# Fitting a nanobody to a DUF5615 protein

How does a binder hold on to a surface rich in charged and polar groups? Water already satisfies those groups, so burying them is costly unless the binder supplies new partners. That is the problem posed by our target, a DUF5615 domain-containing protein from Bacteroidota.

Target sequence: MPKPDDYSFVADENFDFAVVKQLRAKGFSVLAIAESFSSIPDPQVLQIAVDRQSILLTEDKDFGELVHRLRMAHCGILLVRLLKMDSAEKSERVIDVIMSQGNELVNSFSVLSNEQLRIRPAK

Starting nanobody: QVQLVESGGGLVQAGGSLRLSCAASGSTSSIWLMGWYRQAPGKQRELVAAIFLSGSTILADSVKGRFTISRGNAKNTVYLQMNSLSVEDTAVYYCAANVNFRVDRPDDAKNVDYWGQGTQVTVSS

Every structure and change in binding here is computed, not measured. Residues are numbered sequentially along each chain, without an antibody numbering scheme. Each design is compared with the working design, the best so far.

## R102E/V103I

Problem: The starting nanobody cannot be placed reliably on the target, so its contacts are unknown. In its third binding loop, CDR3, R102E reverses a charge and V103I adds a carbon. What should we expect?

Solution: The pair is expected to hurt. Placement remains uncertain, and neither swap can be blamed alone.

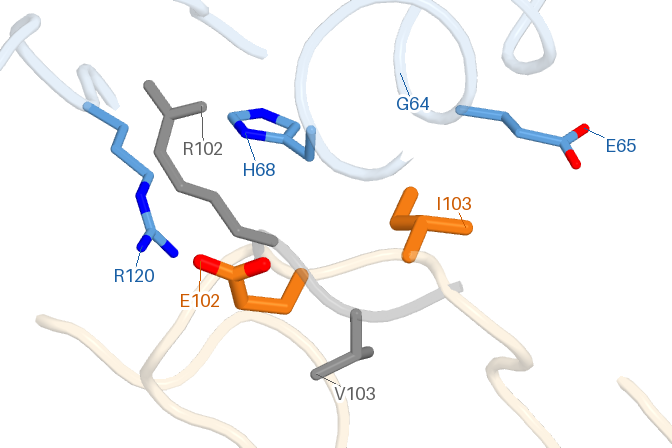
R102E/V103I near target G64, E65, H68 and R120, with the old binder overlaid on the new pose, old side chains gray, new ones orange and target residues blue. Each close-up shows one of several predicted models, with close polar atoms joined by dashes; the text counts only contacts that most of the models share.

## S56E/F101I

Problem: S56E puts an acid in the binder's CDR2, while F101I trades a CDR3 aromatic ring for a branched hydrocarbon. How does the combination fare?

Solution: It is a poorer predicted binder, with no dependable interface to explain why.

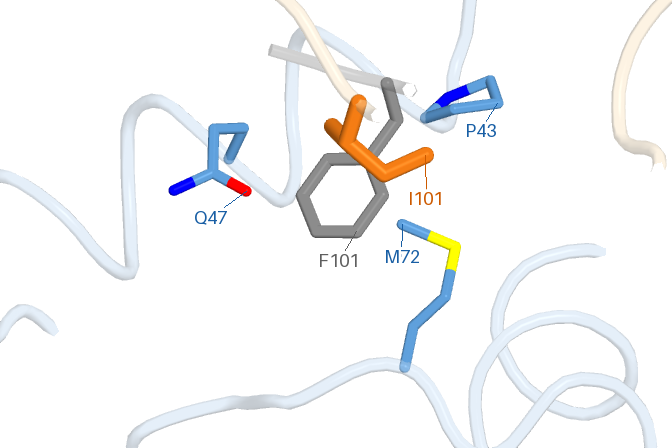
F101I near target P43, Q47 and M72, with the old binder overlaid on the new pose.

## R102T/D107Q

Problem: What if two opposite charges in CDR3, R102 and D107, become neutral threonine and glutamine?

Solution: The design is inferior by the score. Net charge is unchanged, so the individual side chains may matter, but there are no trustworthy contacts to check.

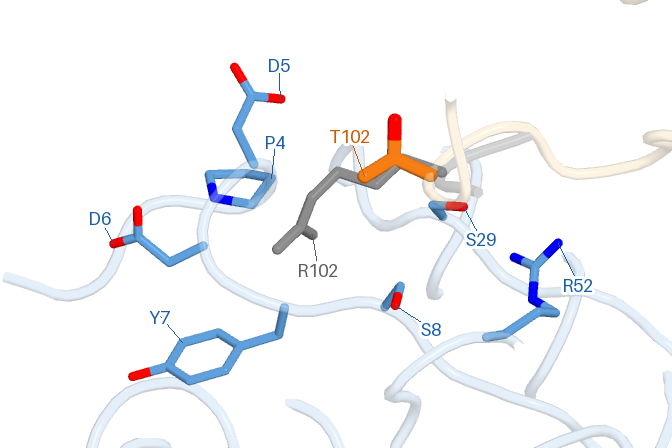
R102T near target D5, Y7, S8, S29 and R52.

## T57F

Problem: T57F replaces a small polar side chain in CDR2 with an aromatic ring. Does the extra hydrophobic surface matter?

Solution: Predicted binding is essentially unchanged, and the nanobody still has no settled position. We keep T57.

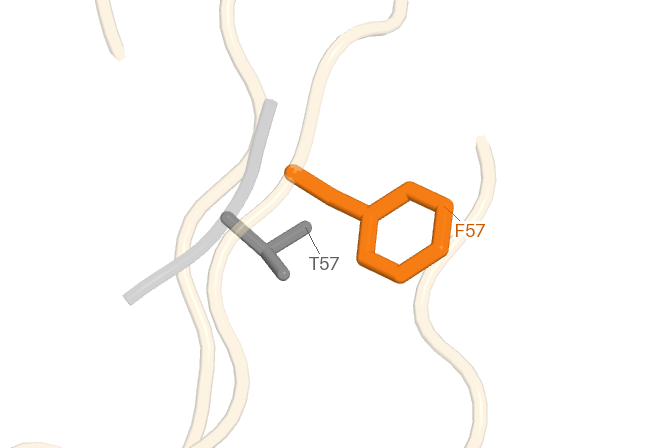
T57F, with no target residue close enough to draw.

## L53I/R102N

Problem: L53I moves a side-chain branch in CDR2, and R102N replaces a long CDR3 cation with a short amide. Which way does this go?

Solution: Together they make a poorer predicted binder. Three designs lacking R102 have now lost ground, suggesting that arginine is useful, though each carries a second swap.

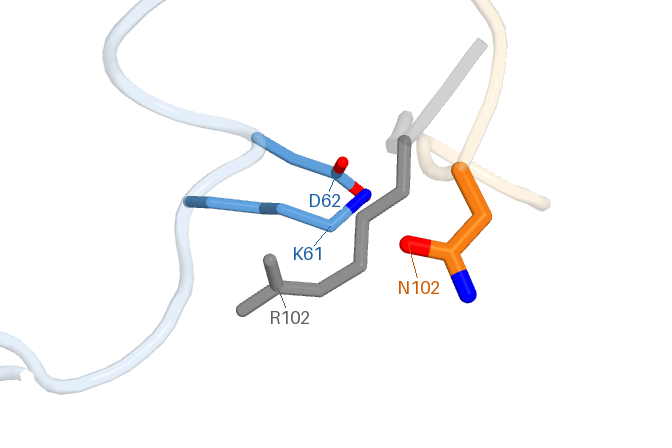
R102N near target K61 and D62, with the old binder overlaid on the new pose.

## F101D/D104T

Problem: Suppose CDR3 gains an acid in place of F101 and gives up the one at D104 for threonine. What does relocating the charge do?

Solution: This is expected to hurt, for reasons the uncertain structure cannot reveal.

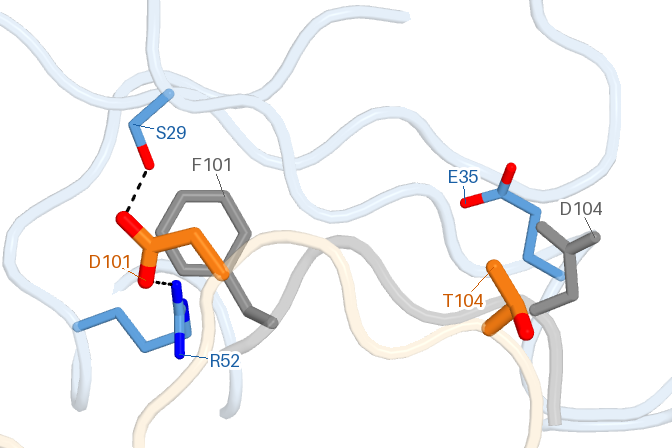
F101D/D104T near target S29, E35 and R52, with the old binder overlaid on the new pose.

## S56M

Problem: How does long, flexible, nonpolar methionine compare with the small S56 of CDR2?

Solution: By the score it is inferior. Without a credible placement, we cannot tell whether bulk or the missing hydroxyl is responsible.

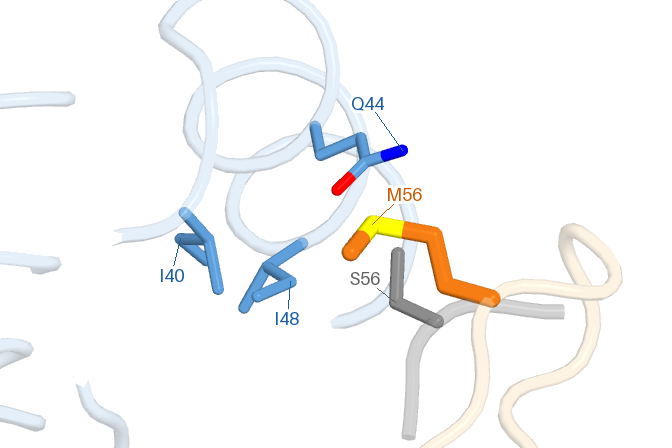
S56M near target I40, Q44 and I48.

## V103S

Problem: What happens when nonpolar V103 in CDR3 becomes a smaller, polar serine?

Solution: We get a poorer predicted binder. Valine's branching might help shape the loop, but no reliable contacts support that inference.

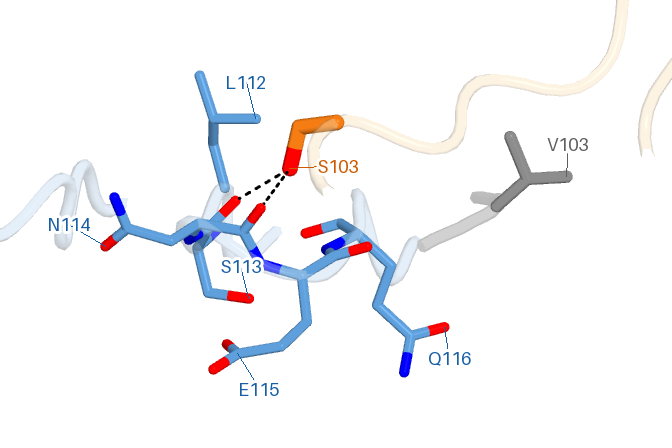
V103S near target L112 through Q116, with the old binder overlaid on the new pose.

## V103Y/P106M

Problem: V103Y adds a phenol ring to CDR3, and P106M removes proline's backbone restraint. What follows from a bulkier, freer loop?

Solution: The result is inferior by the score, and its interface is unresolved. The starting sequence remains the working design.

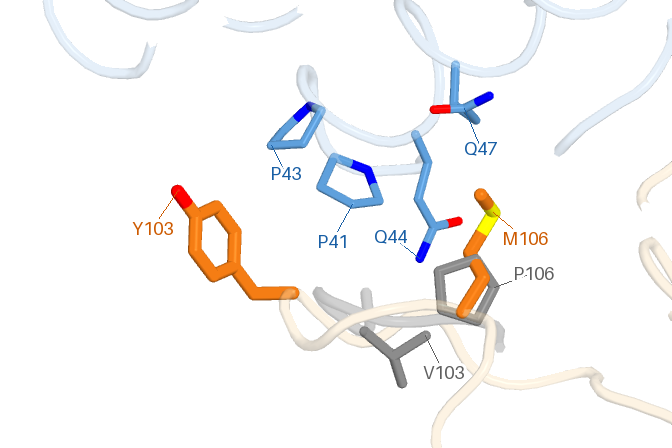
V103Y/P106M near target P41, P43, Q44 and Q47, with the old binder overlaid on the new pose.

## F101K

Problem: F101K replaces the CDR3 ring, whose partners are unknown, with a flexible chain ending in a positive charge. What do you predict?

Solution: This is a far better predicted binder and becomes the working design. The nanobody now has a well-defined position. Its K101 hydrogen-bonds to target Q53 and the backbone of D51, lies against target R52, and bonds to R52 through its own backbone. Lysine probably fits because its amine donates hydrogen bonds that a phenyl ring cannot, while its carbon chain still offers packing.

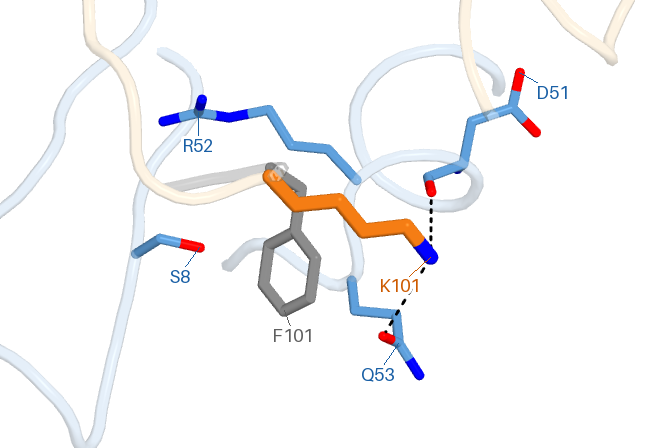
F101K near target S8, D51, R52 and Q53.

## F52P/K101R

Problem: Binder F52 in CDR2 rests on target F37 and I48, while K101 engages target D51, R52 and Q53. What do proline and arginine do in their places?

Solution: The score is about level, so the working design stands. P52 contacts target D51 instead of the hydrophobic pair. R101 keeps the bonds to D51 and R52 but only packs against Q53, and binder R102 gains a hydrogen bond to the target's Y7 backbone. Arginine seems a workable substitute, although gains and losses could be cancelling.

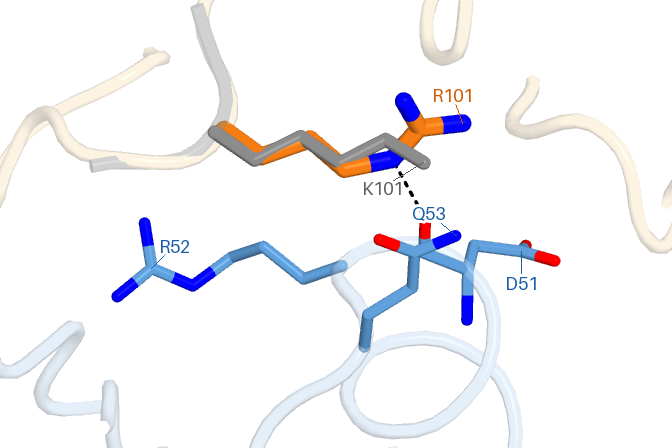
K101R near target D51, R52 and Q53.

## W32Q

Problem: In CDR1, W32 lies against target D51 and R52. How does polar glutamine suit these charged neighbours?

Solution: The swap is expected to hurt badly. Q32 only grazes D51. Binder F52 loses its contact with target I48, and K101 loses its bond to the D51 backbone. A new hydrogen bond from binder K64 to target S38 does not compensate. Tryptophan's broad ring likely braces the surrounding interface, since even charged residues offer surface to pack against.

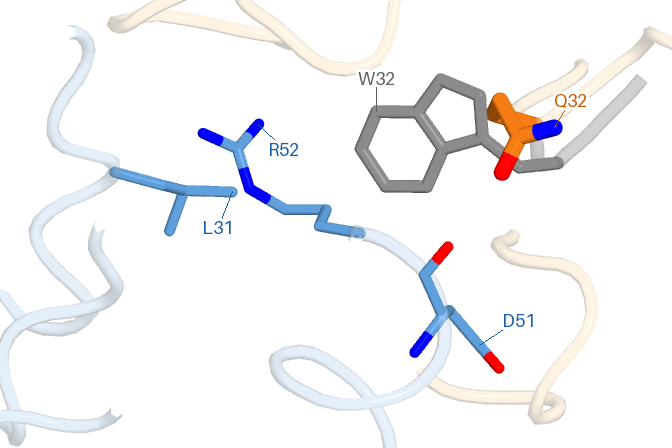
W32Q near target L31, D51 and R52.

## L53I/I58T

Problem: In CDR2, L53 just brushes target D51, and I58 sits against target F37. What if the first becomes isoleucine and the second a smaller, more polar threonine?

Solution: The pair is superior by the score, and both swaps carry forward. I53 now packs against D51, T58 retains the F37 contact, and binder R102 gains a hydrogen bond to the target's Y7 backbone. Branching nearer the backbone may improve the fit at position 53, but neither swap is tested alone.

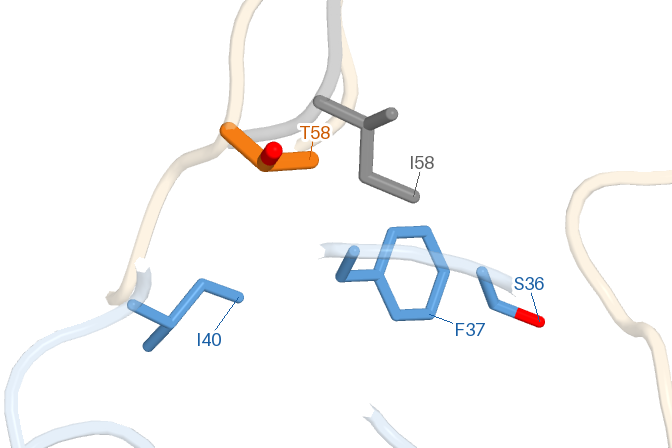
I58T near target S36, F37 and I40.

## S56V

Problem: Binder S56 in CDR2 touches target Q44. What comes of exchanging it for compact, nonpolar valine?

Solution: Valine is expected to help and joins the working design. It keeps the Q44 contact and adds Q47 and I48 on the same target helix, probably because its methyl groups cover more surface. Hydrophobicity alone may not suffice: methionine fares worse than serine, though that comparison uses the starting sequence.

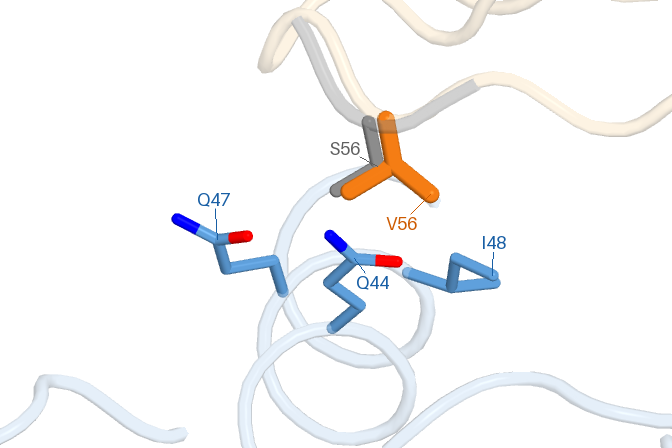
S56V near target Q44, Q47 and I48.

## K101S/D104W

Problem: In CDR3, K101 bonds to target D51, R52 and Q53. Binder D104 forms a salt bridge with target R24 and hydrogen bonds to S29 and the V30 backbone. How do serine and tryptophan compare?

Solution: They give a far poorer predicted binder that can no longer be placed reliably. Serine is probably too short to replace lysine, and bulky, neutral tryptophan cannot form the salt bridge. Either or both could account for the drop.

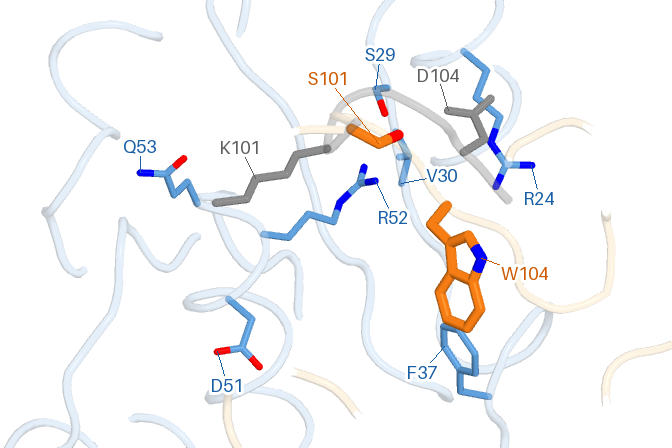
K101S/D104W near target R24, S29, V30, D51, R52 and Q53, with the variant overlaid on the earlier design's pose.

## What does this target want?

The best design carries L53I/S56V/I58T/F101K. It is a far better predicted binder than the start, with a confidently modelled interface.

Final sequence: QVQLVESGGGLVQAGGSLRLSCAASGSTSSIWLMGWYRQAPGKQRELVAAIFISGVTTLADSVKGRFTISRGNAKNTVYLQMNSLSVEDTAVYYCAANVNKRVDRPDDAKNVDYWGQGTQVTVSS

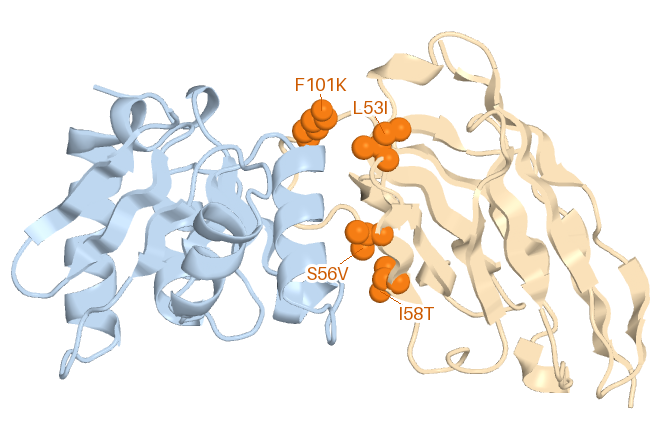
The final complex, with the target pale blue, the binder pale orange and side chains that differ from the start as orange spheres.

The predictions favor a long, positive hydrogen-bond donor at binder position 101, facing target D51 through Q53, and a broad aromatic ring at 32 against target D51 and R52. Single swaps support both, as well as compact valine at 56 against target Q44, Q47 and I48.

Other preferences rest mainly on modelled contacts. In CDR2, F52 and T58 cover target F37, while I53 packs against target D51 and S54 hydrogen-bonds to it. In CDR3, acidic D104 and basic R105 pair with target R24 and E35, and R102 bonds to the target backbone at D5 and Y7. Binder P106 rests on target L31 and F37, and D107 bonds to target S36.

The predictions argue against phenylalanine at 101, glutamine at 32, and giving up K101 and D104 together. More tentatively, they discourage replacing R102 or V103. Overall, they favor polar side chains that reach specific partners, with close nonpolar packing around them.